Student: Our target is a glutaredoxin domain-containing protein from flowering plants (Mesangiospermae): MCKAKSINKTYCGYCQRVKHLLTQLGVSYKVVKLDKEGDGAVVQSALADWTGLTTVPNVFIGGNHIGGCDSVTEKHQAGQLVPLLRSARAVET

The starting binder is this nanobody: EVQLVESGGGVVQPGGSLRLSCVASRITFNTILMAWYRQTPGNQRDWLATISNPPKIAYADSVKGRFTVSRDNAKNTVYLQMNSLRPEDTALYYCRDTLSDYWGQGTLVTVSS

A model of the two together, with the target as the first chain:
Amino acid sequence: MCKAKSINKTYCGYCQRVKHLLTQLGVSYKVVKLDKEGDGAVVQSALADWTGLTTVPNVFIGGNHIGGCDSVTEKHQAGQLVPLLRSARAVET
Amino acid sequence: EVQLVESGGGVVQPGGSLRLSCVASRITFNTILMAWYRQTPGNQRDWLATISNPPKIAYADSVKGRFTVSRDNAKNTVYLQMNSLRPEDTALYYCRDTLSDYWGQGTLVTVSS
Repeated sequence: MCKAKSINKTYCGYCQRVKHLLTQLGVSYKVVKLDKEGDGAVVQSALADWTGLTTVPNVFIGGNHIGGCDSVTEKHQAGQLVPLLRSARAVET
Repeated sequence: EVQLVESGGGVVQPGGSLRLSCVASRITFNTILMAWYRQTPGNQRDWLATISNPPKIAYADSVKGRFTVSRDNAKNTVYLQMNSLRPEDTALYYCRDTLSDYWGQGTLVTVSS
């Protein structure tokens, strides 16, 4: 089971910022790229129906929807991101 | 422990049909996005079809019109109906839970004259 996951497109600047932040925090994460397979529209539509977010990056921690770059950044700045990552065991303590 | 178990593979003649099943077993099962892939020796896994819940479907061009993906959520099962099979469809077929990136062990389909 993936503990943290980011739904990205290949050359997305906001996606790179989120990946950089997660890497700096030592997070074990997986990337799902929408533009790799021919099913990107179905994947994006399913995520929009489930989460309400239609843009990338689209970040999940412990199976919970966190949001895009702004939401992840806001949670980090509020001191909330690291506790979420720890509760999902996405960061070793 | 979550497992994806494919079944329904076998040997068929060209032009034949098979229906593959992918059953999710045990505790937590996320079925929002399920997909079928296949693999021949020495090659990467090729994407074939994806189905969401509620169902929206995409197919690879190579199987469009011949393969049909469907789901039965009461049985935690996704199906791949394969019609008009060709020798080049011979492969190990996998189901995948796309969001968790969990894969089954595969079921072998052999199409030979």

How does it sit on the target?

Tutor: The predictions give it no reliable position. Every structure and outcome here is computed, and none is measured in an assay. Residues are numbered sequentially along each chain, without an antibody scheme.

Student: Does p.Leu33Phe + p.Thr50Lys + p.Leu99Gln + p.Ser100Glu in the binder make the association less stable?

Tutor: Yes, it is predicted to be less stable, so the starting design remains the parent sequence. All three binding loops change, but neither design settles into a pose that could explain the result.

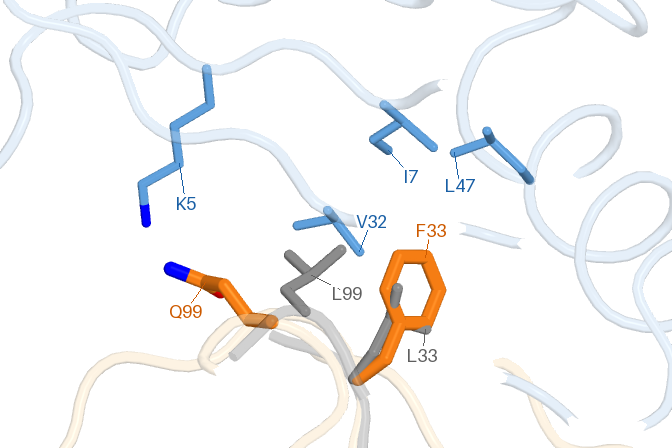
Binder p.Leu99Gln and p.Leu33Phe are shown with target Lys5, Ile7 and Leu47, with old side chains gray, new ones orange and target residues blue. Throughout, dashed lines are the polar contacts of just the one model drawn; the text counts only contacts that most of the models share.

Student: Does p.Leu33Lys + p.Thr98Ile + p.Leu99Ile + p.Asp101Asn make it a weaker binder?

Tutor: Yes, weaker in the prediction, and it is dropped. CDR1 gains a positive charge and CDR3 loses a negative one, again without dependable contacts to interpret.

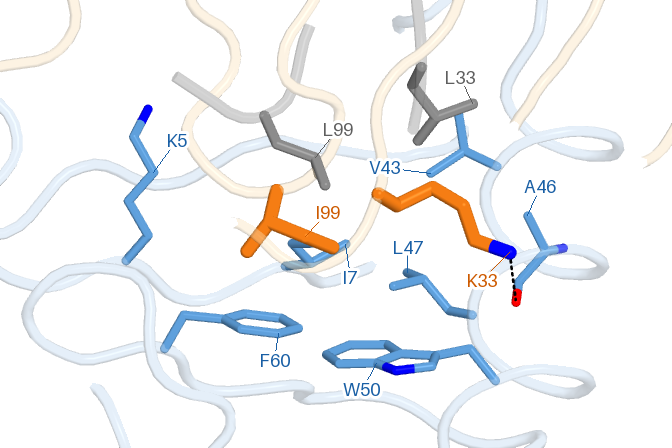
Binder p.Leu99Ile and p.Leu33Lys are shown with target Val43, Leu47 and Trp50.

Student: Does p.Thr98Arg impair binding?

Tutor: No, it improves predicted binding and enters the parent sequence. A defined pose emerges, in which Arg98 in CDR3 forms salt bridges with target Glu37 and Asp39 and a backbone hydrogen bond to target Lys5. Long, positive arginine probably complements this acidic loop as short, neutral threonine cannot.

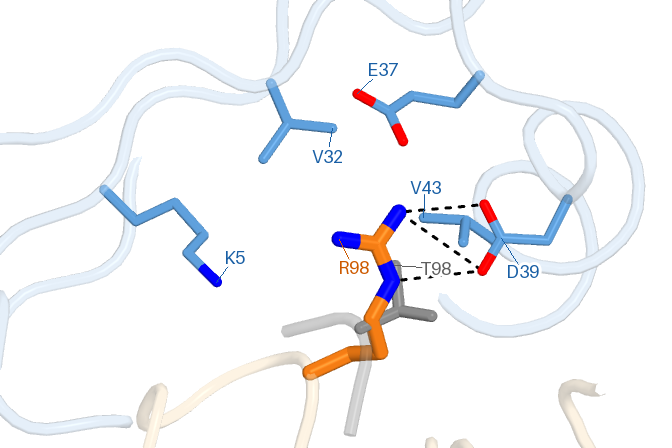
Binder p.Thr98Arg is shown with target Lys5, Glu37 and Asp39.

Student: Does p.Leu33Ile + p.Ser52Pro + p.Leu99Met + p.Tyr102Arg cost us anything?

Tutor: No, modelled binding roughly holds, and the parent sequence stays. The pose shifts, and along the target's helix, binder residue 33 trades Ala46 and Leu47 for Trp50 while binder Pro52 rests against Val42. Binder Met99 gains a backbone hydrogen bond to target Lys5, but residue 102 leaves target Met1. Gains and losses may cancel.

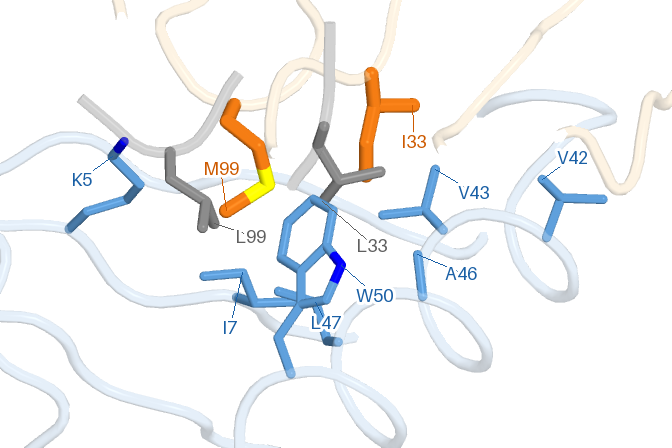
Binder p.Leu99Met and p.Leu33Ile are shown with target Lys5, Leu47 and Trp50.

Student: With p.Leu33Asp + p.Ala58His + p.Arg98Asn + p.Asp101Gly, is binding tightened or loosened?

Tutor: Greatly loosened, by the look of the prediction, and the pose becomes uncertain. The binder gives up Arg98's salt bridges and Asp101's bridge to target Lys5. It also puts a charge where Leu33 meets the target's nonpolar Val43, Ala46 and Leu47. Any of these could hurt.

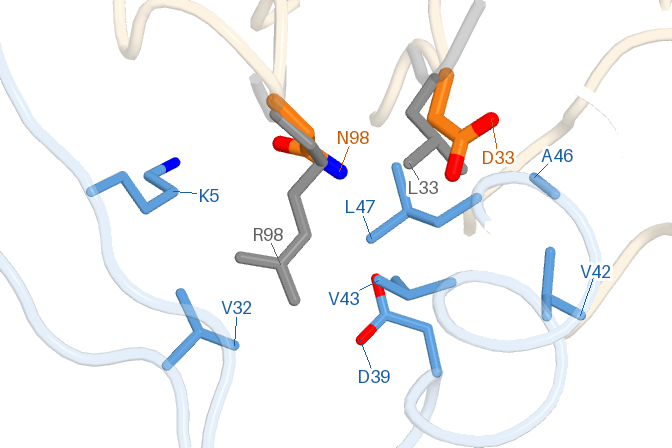
Binder p.Arg98Asn and p.Leu33Asp are shown on the earlier pose with target Asp39, Val43 and Leu47.

Student: How does p.Leu33Phe + p.Arg96Lys + p.Tyr102Asn fare against the parent sequence?

Tutor: It is predicted to fare worse. Binder Phe33 keeps leucine's partners, but Asn102 lacks tyrosine's contact with target Met1. The pose moves, separating binder Arg98 from target Glu37 and Lys5. That may outweigh any relief from residue 96 no longer crowding the target's positive Lys5 and Lys30.

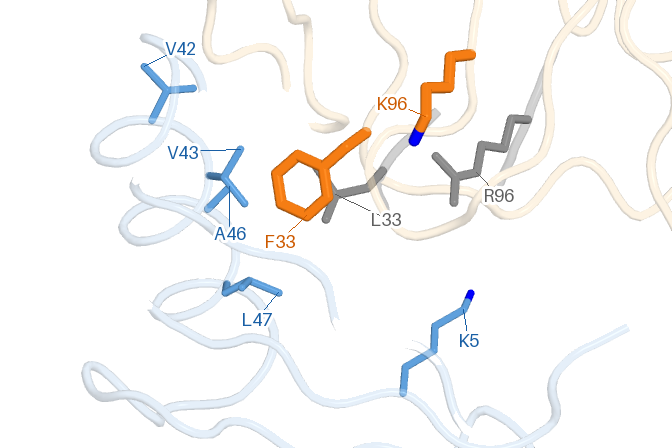
Binder p.Leu33Phe and p.Arg96Lys are shown with target Lys5, Val43 and Leu47.

Student: Does p.Asn30Asp + p.Leu33Tyr + p.Ile57Met destabilize the association?

Tutor: Yes, computed stability falls sharply, leaving no trustworthy pose. Binder residues 30 and 57 only graze the target in the parent sequence, so a bulky tyrosine against the helix is a plausible, unproven cause.

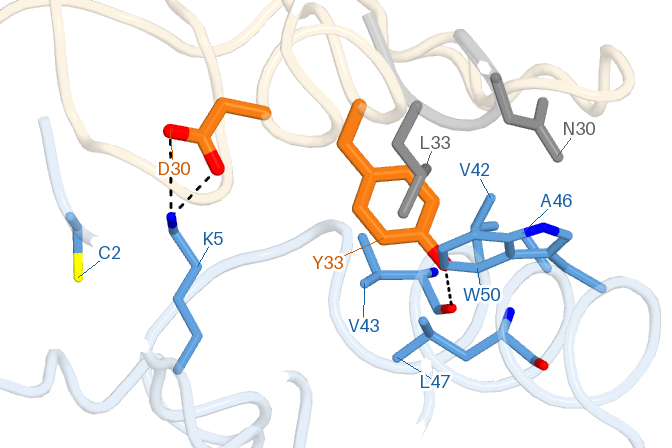
Binder p.Leu33Tyr and p.Asn30Asp are shown with target Val43, Leu47 and Trp50.

Student: Does p.Asn30Tyr + p.Arg96Pro + p.Asp101Thr give a weaker binder?

Tutor: Yes, it is expected to be weaker, and its placement is unclear. Threonine cannot keep the salt bridge to target Lys5, and proline may distort the base of CDR3.

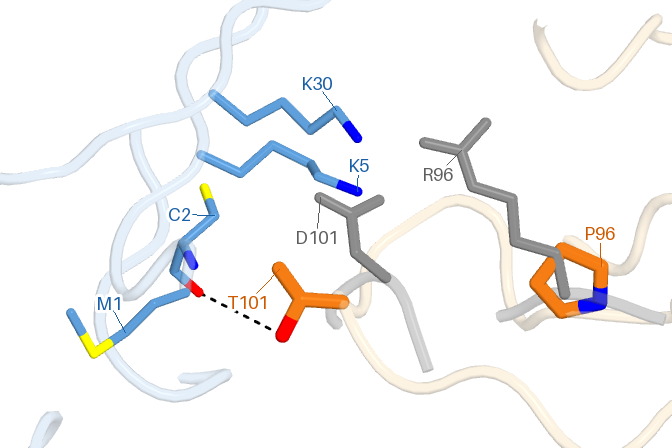
Binder p.Asp101Thr and p.Arg96Pro are shown with target Cys2, Lys5 and Lys30.

Student: Does p.Thr31Arg impair binding?

Tutor: No, predicted binding is left about the same, and the substitution is not adopted. Neither side chain at this CDR1 position holds a lasting contact, though binder Tyr102 picks up target Cys2.

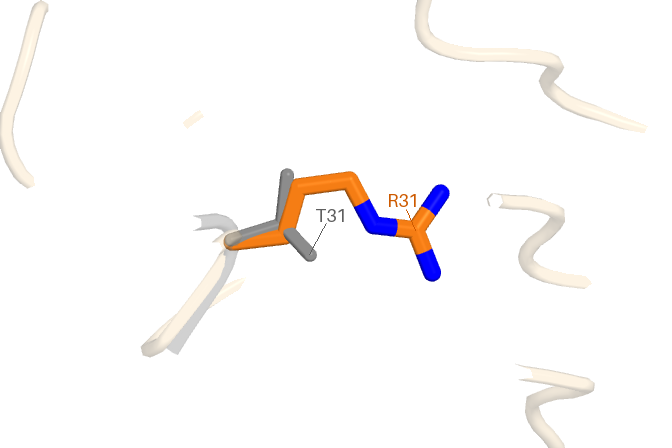
Binder p.Thr31Arg is shown with no target residue near enough to draw.

Student: Does p.Asn30Ser + p.Ile32Arg + p.Leu33Val + p.Lys56Asp cost us binding?

Tutor: Yes, a great deal in the prediction, and no clear pose survives. In the parent sequence, Lys56 in CDR2 hydrogen-bonds to target Ser45 and pairs with target Asp49, which aspartate would tend to repel. Binder Ile32, lying against target Trp50, also becomes charged, so the blame may be shared.

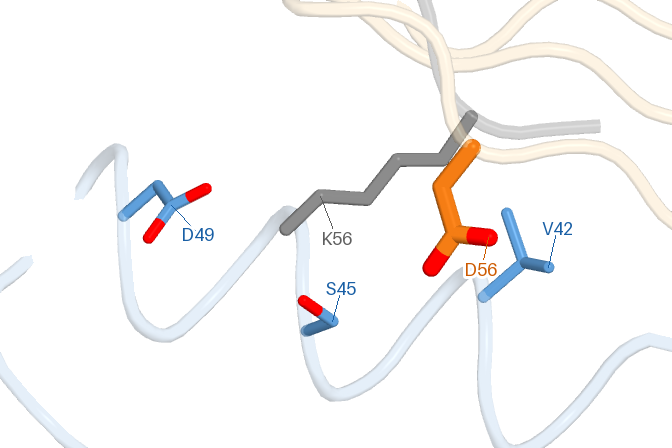
Binder p.Lys56Asp is shown with target Val42, Ser45 and Asp49.

Student: Does p.Asp101Trp tighten or loosen binding?

Tutor: It loosens modelled binding. Tryptophan lies against target Cys2, Lys5 and Lys30 but forfeits the salt bridge to Lys5, and binder Lys56 loses its bridge to target Asp49. Charge pairing seems more useful here than bulk.

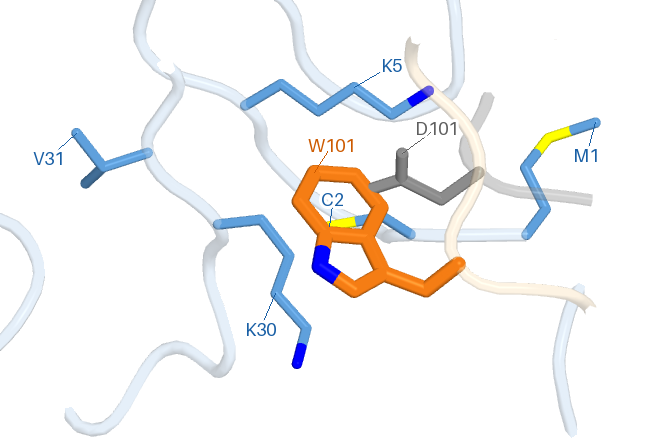
Binder p.Asp101Trp is shown with target Cys2, Lys5 and Lys30.

Student: How does p.Thr31Arg + p.Ile57Thr + p.Leu99Ile + p.Ser100Leu fare?

Tutor: Better, as predicted, and this candidate becomes the parent sequence. Binder Ile99 keeps target Leu47 and Trp50, adds Phe60, and makes a backbone hydrogen bond to Lys5. Binder Leu100 bonds backbone to backbone with target Cys2 and touches Gly63. Binder residues 31 and 57 make little contact, so a closer CDR3 fit probably explains the gain, even though Lys56 loses its bridge to target Asp49.

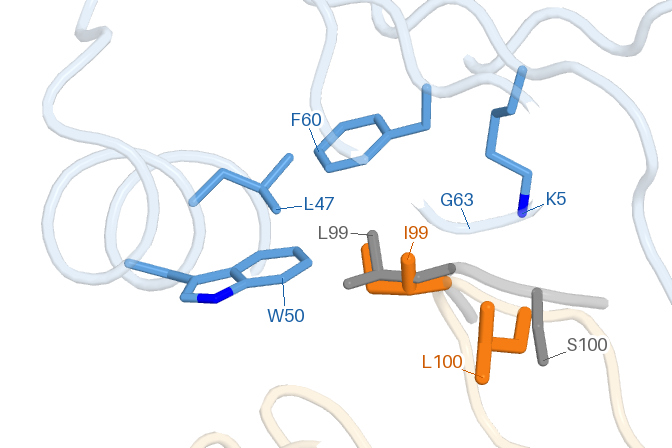
Binder p.Leu99Ile and p.Ser100Leu are shown with target Trp50, Phe60 and Gly63.

Student: Does p.Ile32Phe + p.Ser52Arg + p.Arg96Trp make the association less stable?

Tutor: No, computed stability is about the same, so the parent sequence stands. Binder Arg52 reaches further than serine, hydrogen-bonding to target Ser45 and pairing with Asp49, but binder Lys56 loses its own bond to that serine. One CDR2 side chain may simply replace another. Binder Phe32 and Trp96 make little or no contact.

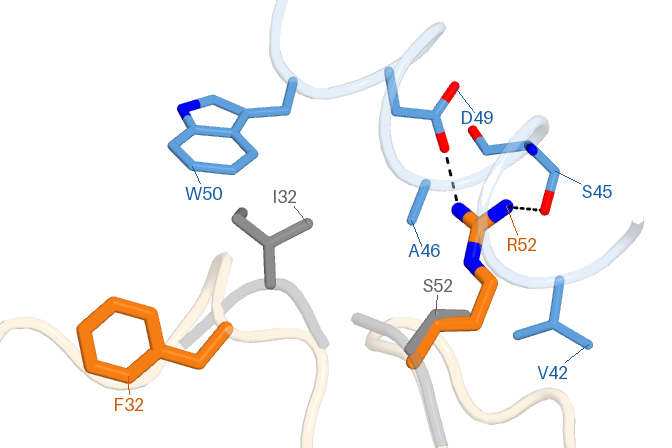
Binder p.Ser52Arg and p.Ile32Phe are shown with target Ser45, Asp49 and Trp50.

Student: Does p.Leu33Ile + p.Pro54Lys + p.Arg96Lys make it a weaker binder?

Tutor: No, it is predicted to be stronger, and all three substitutions carry forward. Where proline only brushes target Asp49, binder Lys54 forms a salt bridge. Binder Ile33 keeps target Ala46 and exchanges Val43 for Leu47, while binder Lys96 still sits near target Lys5. The new bridge is a likely contributor, though no candidate isolates it.

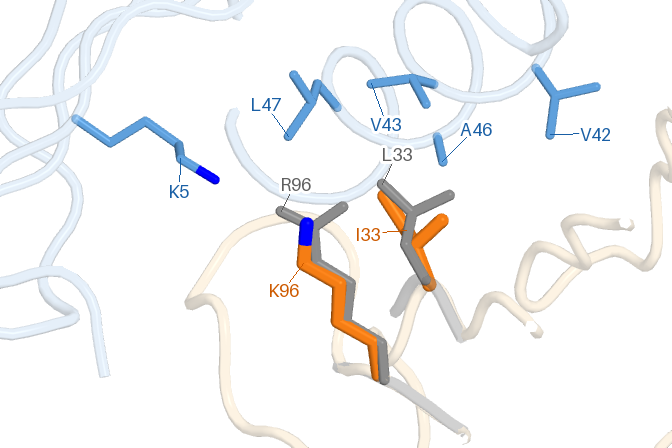
Binder p.Leu33Ile and p.Arg96Lys are shown with target Lys5, Ala46 and Leu47.

Student: Does p.Ile33Trp + p.Arg98Asn + p.Ile99Met impair binding?

Tutor: Yes, predicted binding is severely impaired. Neutral Asn98 makes a backbone hydrogen bond to target Lys5 but loses the bridges to Glu37 and Asp39, plausibly the main cost. Binder Met99 also lets go of target Leu47, although Trp33 still lies along the helix.

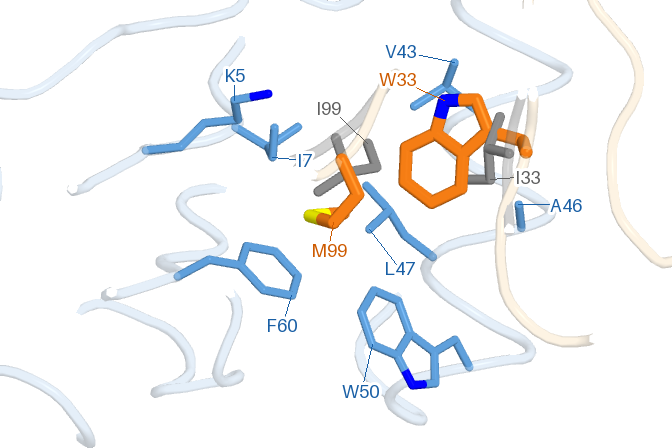
Binder p.Ile99Met and p.Ile33Trp are shown with target Leu47, Trp50 and Phe60.

Student: Does p.Arg31Pro + p.Ile33Trp + p.Ala58Ser + p.Asp101Thr cost us anything?

Tutor: Yes, much of the expected binding is lost. The substitutions remove the charge that pairs with target Lys5 and alter side chains touching target Trp50, Ala46, Leu47 and Asp39. Without a credible new pose, the contacts cannot single out a cause.

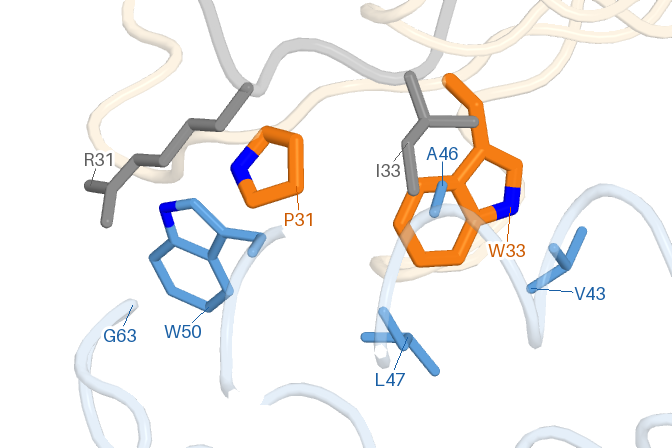
Binder p.Ile33Trp and p.Arg31Pro are shown with target Ala46, Leu47 and Trp50.

Student: Which design comes out best overall?

Tutor: The one carrying p.Thr31Arg + p.Leu33Ile + p.Pro54Lys + p.Ile57Thr + p.Arg96Lys + p.Thr98Arg + p.Leu99Ile + p.Ser100Leu. Its predicted binding is far better than the starting design's, with moderate confidence in the interface.

Its sequence is: EVQLVESGGGVVQPGGSLRLSCVASRITFNRIIMAWYRQTPGNQRDWLATISNKPKTAYADSVKGRFTVSRDNAKNTVYLQMNSLRPEDTALYYCKDRILDYWGQGTLVTVSS

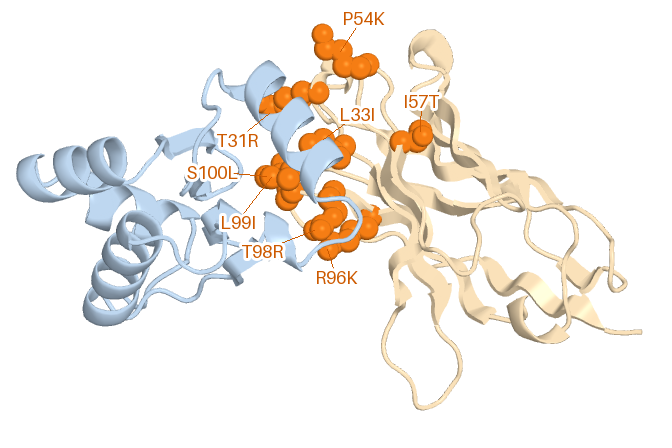
The whole complex is shown with the target pale blue, the binder pale orange and side chains that differ from the start as orange spheres.

Student: So what does this target want from a binder?

Tutor: The predictions most clearly favor arginine at binder position 98, facing target Glu37 and Asp39. Beside it, they favor nonpolar Ile99 against target Leu47, Trp50 and Phe60, Leu100 by target Cys2 and Gly63, and negative Asp101 opposite target Lys5.

Along the helix, they favor a medium-sized aliphatic residue at binder position 33, Lys54 near target Asp49, and Lys56 near target Ser45. Binder Trp47, Thr50 and Ala58 add contacts around target Asp39.

They disfavor neutralizing binder position 98 or 101, reversing the charge at 56, or putting charged or aromatic residues at 33. Apart from positions 98 and 101, these preferences rest on combined substitutions and remain tentative.